# Substitutions in a minibinder against a Burkholderia adhesin

The target is an adhesin from the Burkholderia cepacia complex.

Target sequence: MNVAAGTQGTDAVNVNQLNAVSNQFTQSLNTVNNQISQMQQQIQQTDSMAREGIAATAAMASIPHMDRDSNFAMGLGTATFQGQKAMAVGVQARITENLKATLNGGFAGSQRVVGAGMLYQWK

Starting binder sequence: DKSEEEAKRIISNIILAIAVFALVMDAQPMLNADDKELKKLFKEFKKRVKDFLEKYKNFPAYETLKEDLQKALKKIEKFLFDN

The two are predicted to dock like this:
Amino acid sequence: MNVAAGTQGTDAVNVNQLNAVSNQFTQSLNTVNNQISQMQQQIQQTDSMAREGIAATAAMASIPHMDRDSNFAMGLGTATFQGQKAMAVGVQARITENLKATLNGGFAGSQRVVGAGMLYQWK
Amino acid sequence: DKSEEEAKRIISNIILAIAVFALVMDAQPMLNADDKELKKLFKEFKKRVKDFLEKYKNFPAYETLKEDLQKALKKIEKFLFDN
Repeated sequence: MNVAAGTQGTDAVNVNQLNAVSNQFTQSLNTVNNQISQMQQQIQQTDSMAREGIAATAAMASIPHMDRDSNFAMGLGTATFQGQKAMAVGVQARITENLKATLNGGFAGSQRVVGAGMLYQWK
Repeated sequence: DKSEEEAKRIISNIILAIAVFALVMDAQPMLNADDKELKKLFKEFKKRVKDFLEKYKNFPAYETLKEDLQKALKKIEKFLFDN
């Protein structure tokens, strides 16, 4: 015996209406579970990227500065941070007696950091 | 005349800086390698450094570059293989 679809608050609910609500809940739960899984993956990726980026930047910061009598130099830096090993390279070139430029780069894991700078100085 | 020679020196240093930067940034895969792959990659990297030095041997800053790259190779080796 079939029950007609309910359309008012006092009506009985039939099996088709219950199945439709159940399917909607299942779809909603699957969507939420997929979103949670994606967020967990993004958190792990962000954590790895942050640790790698910090380690790479720390390695860049450890590179010594060029002496005043030089027109070209390169340096190496290393660092560790939160289980991440990093290396960095810096190159420096004198443009004028008062002006020098730098290009620095660091890497850890799959991350790279690049920076450039200029220094103007006078007496 | 001195202005032209100074410009050539500056341009050469910029070219070397970019080239050295690119070369050393290629060391990144060695940080992620296991011990067996690391030995292979480091051997290949040393060859690339040697070829790089030959390519730039006529640049004004070559002797500084050579000394610095040789020092860098030793530091890279120690960092990679000492844990």

All structures and binding effects here are model predictions, not experimental findings.

## L16K

What happens when L16, in the binder's first helix, becomes lysine?

Prediction: The variant comes out far behind the starting design. L16 rests against the target's F72, whereas the lysine variant cannot be placed reliably on the target. A charged side chain is probably a poor substitute for leucine beside this aromatic ring. The starting design remains the running best.

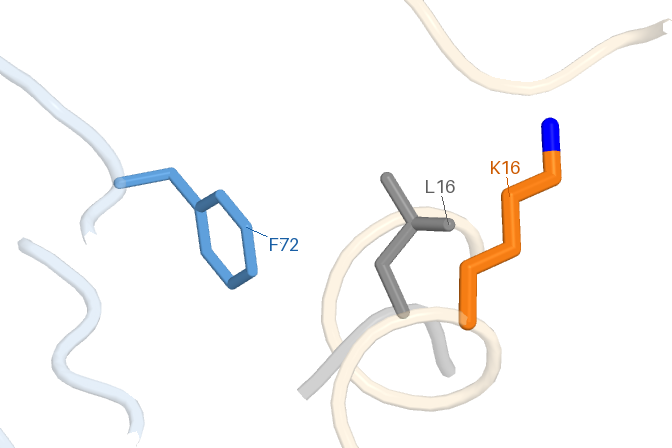
L16K beside target F72, with the old side chain in gray, the new one in orange and target residues in blue. Each close-up shows one of several predicted models, with close polar atoms joined by dashes; the text counts only contacts that most of the models share.

## L80V

How does the binder fare with valine replacing L80 in its third helix?

Prediction: It falls far behind the running best. L80 only grazes target M87, yet the model finds no dependable binding arrangement with valine. So slight a contact does not explain the loss, though valine's weaker preference for helices may contribute. L80 stays.

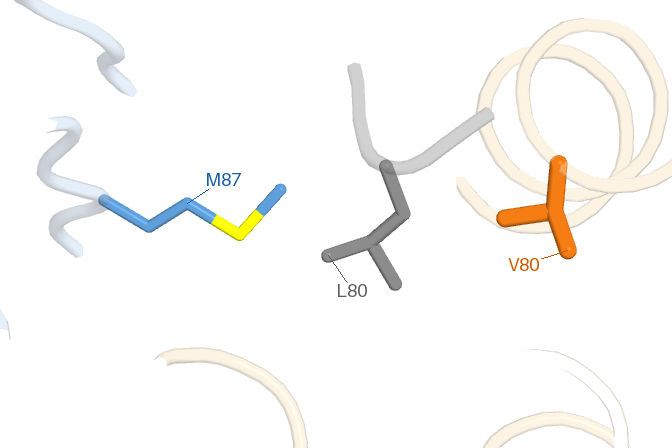
L80V near target M87, with the variant superimposed on the earlier design's pose.

## A27W

What does tryptophan do in place of A27 in the first helix?

Prediction: This variant finishes far behind. The alanine just brushes target F107, and with tryptophan the binder's placement becomes uncertain. There may be too little room here for a large, rigid ring system. The binder keeps A27.

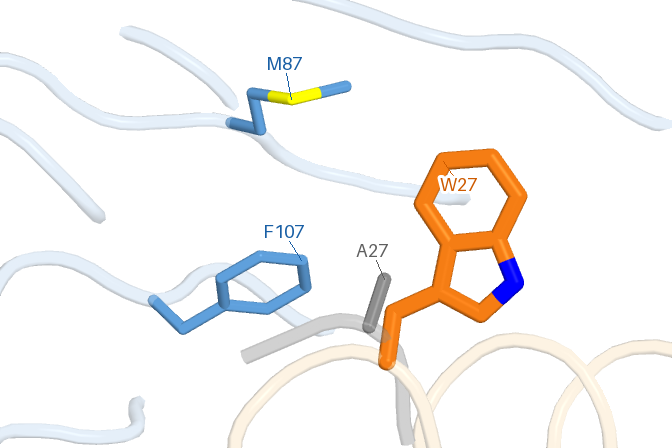
A27W with target M87 and F107.

## V20I

What follows from lengthening V20, in the first helix, to isoleucine?

Prediction: The substitution puts the variant behind the running best. Valine lies against target M74 and V91, while isoleucine keeps M74 but trades V91 for F72. Both side chains are nonpolar, so the cost may lie in how their shapes fit the strands. V20 is retained.

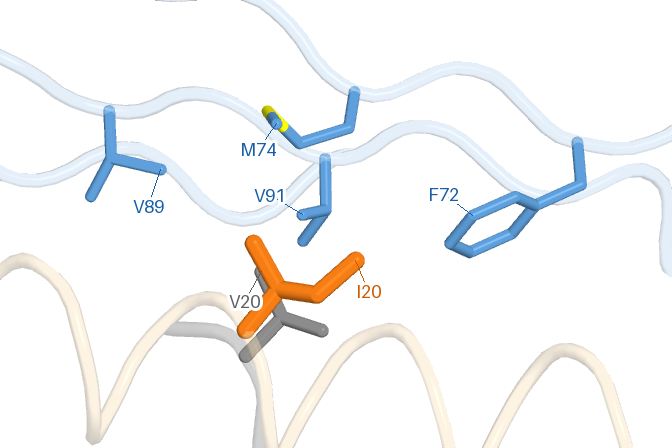
V20I among target F72, M74, V89 and V91.

## M25I

How does isoleucine compare with M25 in the first helix?

Prediction: Isoleucine comes out far behind. M25 nestles among target V89, G105, F107 and R112, and its backbone hydrogen-bonds to R112. The variant has no trustworthy bound position. Methionine's flexible, unbranched chain probably follows this surface in a way that isoleucine cannot, and it stays.

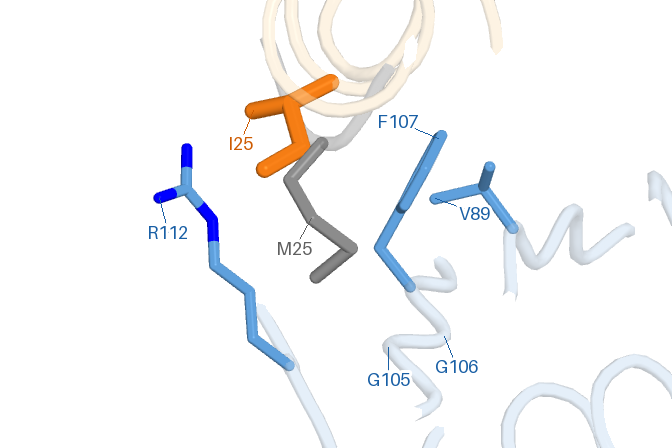
M25I with target V89, G105, G106, F107 and R112.

## V20A

What if the binder's V20 is shortened to alanine?

Prediction: The variant comes out about level with the running best. Alanine gives up target V91 and only skims M74, and binder N13 loses contact with target F72. That these losses cost so little suggests valine contributes only modestly here. The starting design is kept.

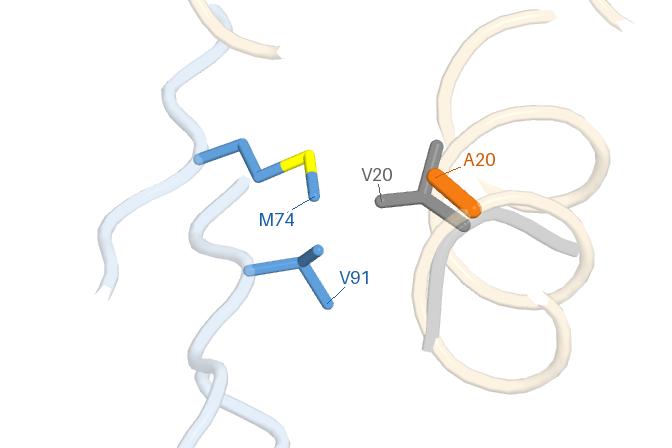
V20A beside target M74 and V91.

## V20Y

What is the effect of tyrosine at binder position 20?

Prediction: Tyrosine comes out ahead. Where valine meets target M74 and V91, Y20 lies across M74, G75 and V89 and hydrogen-bonds to the G75 backbone. Glycine has no side chain, so it plausibly leaves room for the ring and exposes the backbone to a polar partner.

Other contacts shift too. Binder L16 moves from target F72 to M74, and binder A27 settles against M87 and F107, while binder I10 and L69 lose target I95 and M74, respectively. The V20Y variant becomes the running best.

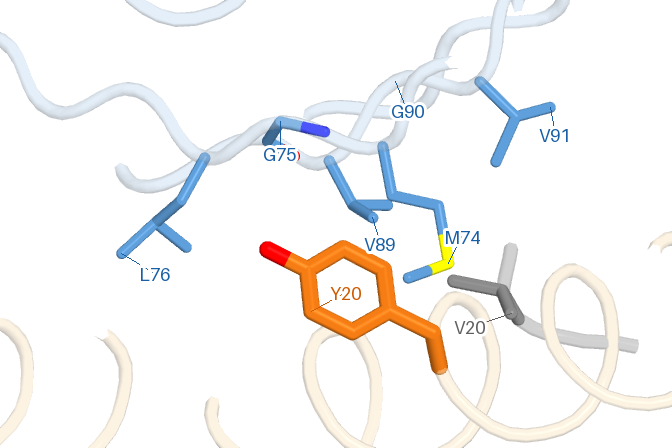
V20Y with target M74, G75, L76, V89, G90 and V91.

## M25Y

With Y20 in place, what does tyrosine do at binder position 25?

Prediction: The variant lands far behind the running best. Methionine's contacts with target V89, G105, F107 and R112 give way to a complex that cannot be modelled with confidence. Together with M25I, this suggests that the site needs a slender, flexible chain and accommodates neither a branch nor a ring. M25 remains.

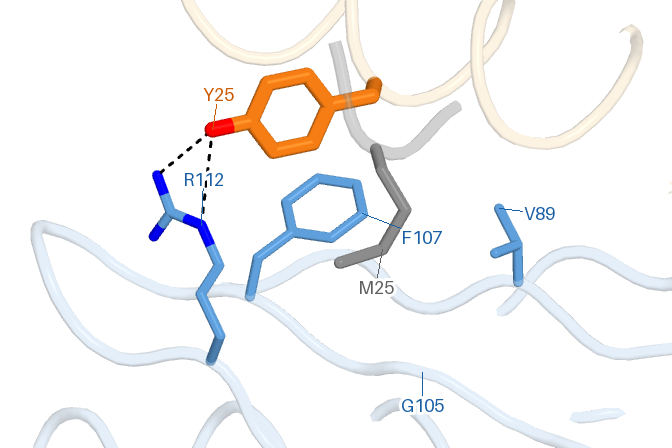
M25Y among target V89, G105, F107 and R112.

## F21L

How does the first helix respond when F21 becomes leucine?

Prediction: Leucine leaves the variant far behind. The phenylalanine ring covers target V89, L103, N104 and G105, and without it no reliable placement emerges. Leucine is also hydrophobic, but it probably lacks the broad, flat face needed to span these neighboring strands. F21 is kept.

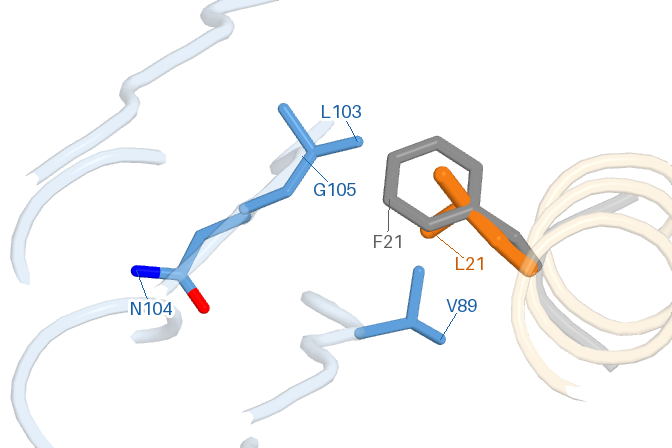
F21L with target V89, L103, N104 and G105.

## Y20M

What changes when methionine replaces the binder's Y20?

Prediction: This variant comes out far behind the running best. Methionine holds on to target M74 but loses G75, V89 and the backbone hydrogen bond. Binder L16, A27 and F79 also lose contact with target M74, M87 and A79, respectively. A long nonpolar chain seems insufficient here, although the comparison does not separate the value of tyrosine's ring from that of its hydroxyl. Y20 stays.

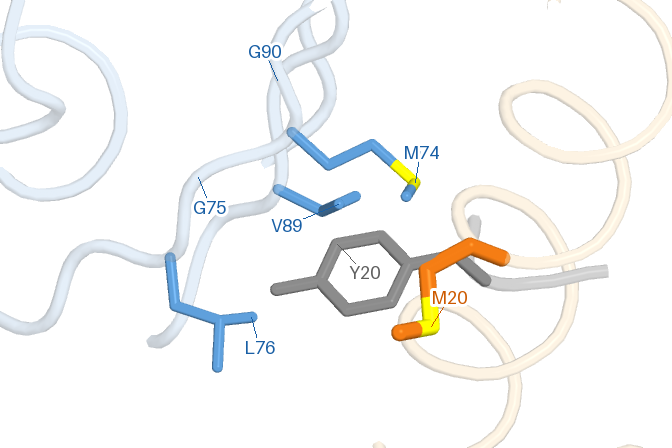
Y20M with target M74, G75, L76, V89 and G90.

## N13Q

What comes of extending N13, in the first helix, to glutamine?

Prediction: Glutamine falls far behind. N13 sits against target F72, and the variant has no well-defined bound position. The substitution keeps the amide and adds just a methylene group, so the contact alone does not account for so large an effect. N13 is retained.

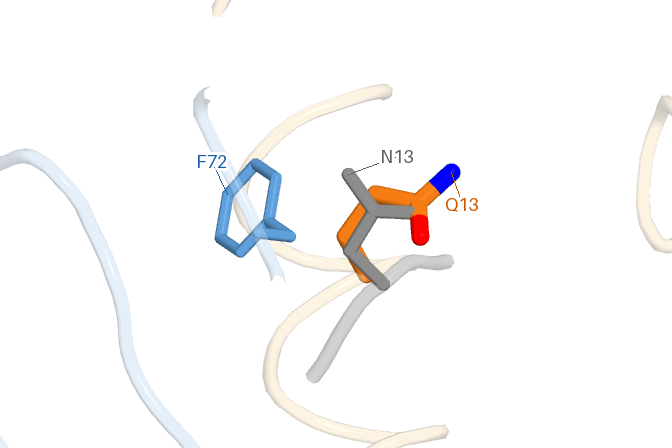
N13Q next to target F72.

## D68F

How does phenylalanine fare in place of D68 in the third helix?

Prediction: The variant moves ahead of the running best. In that design D68 has no consistent target contact, whereas F68 lies against target M74 and G75. Replacing a charge with an aromatic ring probably gives better cover to the largely nonpolar patch that Y20 also occupies.

Elsewhere, binder L65 gains target M74, binder F21 gains G90 and binder V24 gains F107, while F21 and M25 both lose target G105. D68F joins V20Y in the running best.

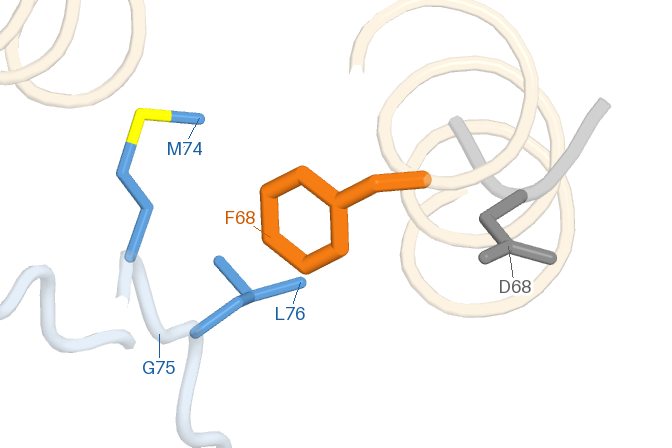
D68F with target M74, G75 and L76.

## A17G

What happens when A17, in the first helix, is reduced to glycine?

Prediction: Glycine comes out ahead. Alanine rests on target F72 and V91, which glycine scarcely reaches. Binder F21 and M25 regain target G105, and F21 also picks up V114. In exchange, F21 loses target G90 and V91, and binder V24 loses F107.

Removing the methyl group may let the helix settle more favorably on the strands. That inference is tentative, since contacts are both gained and lost and glycine usually destabilizes helices. The running best now carries A17G/V20Y/D68F.

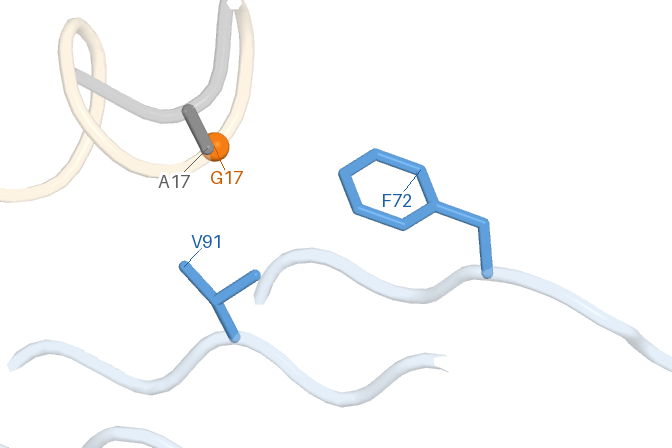
A17G beside target F72 and V91.

## I76V

What is the effect of trimming I76, in the third helix, to valine?

Prediction: The two designs finish roughly even. Valine touches target L76 and M87 just as isoleucine does, which suggests that the smaller nonpolar side chain is sufficient. The running best keeps I76.

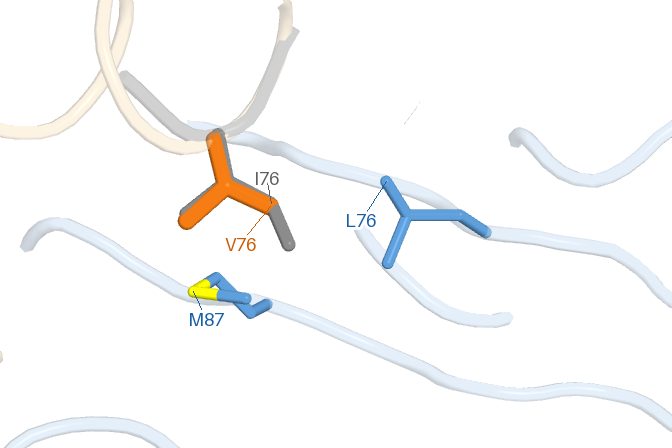
I76V with target L76 and M87.

## K75R

How does arginine compare with K75 in the third helix?

Prediction: Arginine comes out about level with lysine. Both lean on target L76, probably through the nonpolar stretch of their side chains, and exchanging one positive group for another makes little difference. K75 stays.

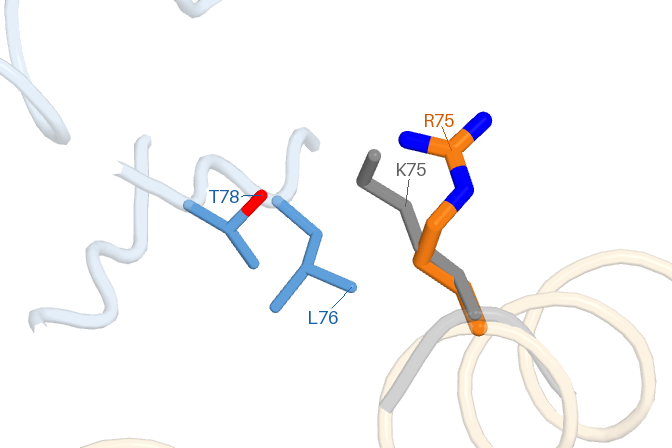
K75R near target L76 and T78.

## K75L

What if the binder's K75 becomes leucine?

Prediction: The variant is neither clearly ahead nor clearly behind. Leucine preserves the contact with target L76 while removing the charge. With lysine, arginine and leucine faring alike, a hydrocarbon surface seems to be enough here. The running best is unchanged.

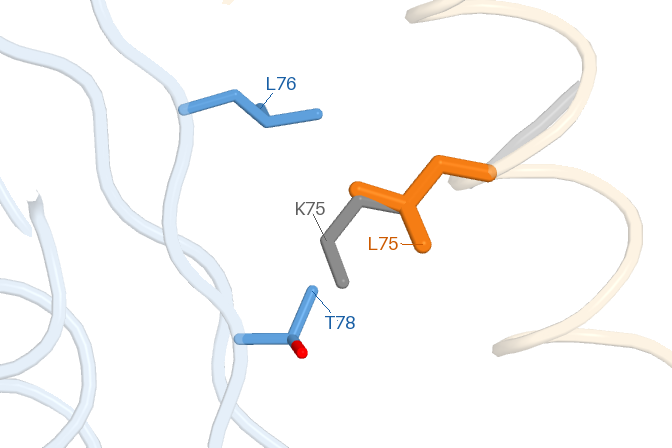
K75L near target L76 and T78.

## The resulting design

The best design overall is A17G/V20Y/D68F. It comes out far ahead of the starting design in the prediction, and its interface is modelled with confidence.

Final binder sequence: DKSEEEAKRIISNIILGIAYFALVMDAQPMLNADDKELKKLFKEFKKRVKDFLEKYKNFPAYETLKEFLQKALKKIEKFLFDN

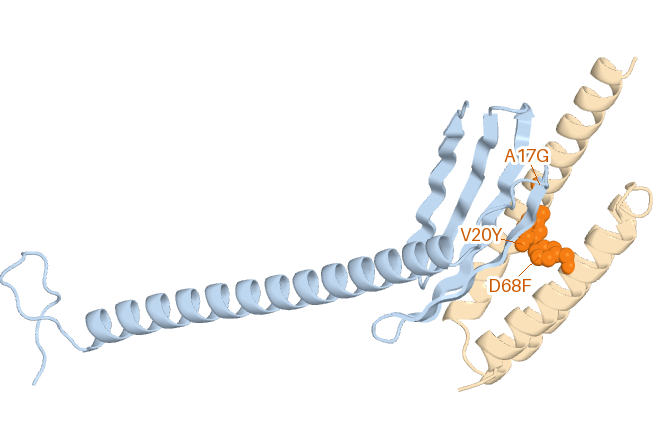
The whole final complex, with the target in pale blue, the binder in pale orange and the side chains that differ from the start as orange spheres.

## What this target wants from a binder

The predictions favor a binder that covers the target's largely nonpolar strands with its first and third helices. Around target M74 and G75, they favor aromatic side chains: tyrosine at binder position 20, which also hydrogen-bonds to the G75 backbone, and phenylalanine at 68. Binder L16 and L65 add further cover to M74. With both rings present, glycine is preferred to alanine at 17.

Around target V89 and G105, the predictions favor the flat ring of binder F21 and the flexible chain of M25. Farther along the helix, binder Q28 hydrogen-bonds to target R112 and the backbones of G109 and Q111, and binder N32 to the G109 backbone. Binder L31 and F79 cover target K85, A86 and M87. These positions from 28 onward belong to the modelled interface, but their preferences are untested.

Binder positions 75 and 76, both against target L76, are more forgiving: lysine, arginine or leucine serves at 75, and isoleucine or valine at 76.

The predictions disfavor lysine at binder position 16, isoleucine or methionine at 20, leucine at 21, isoleucine or tyrosine at 25, and tryptophan at 27. They also disfavor N13Q and L80V, so even a conservative substitution at a lightly contacting position can carry a large predicted cost.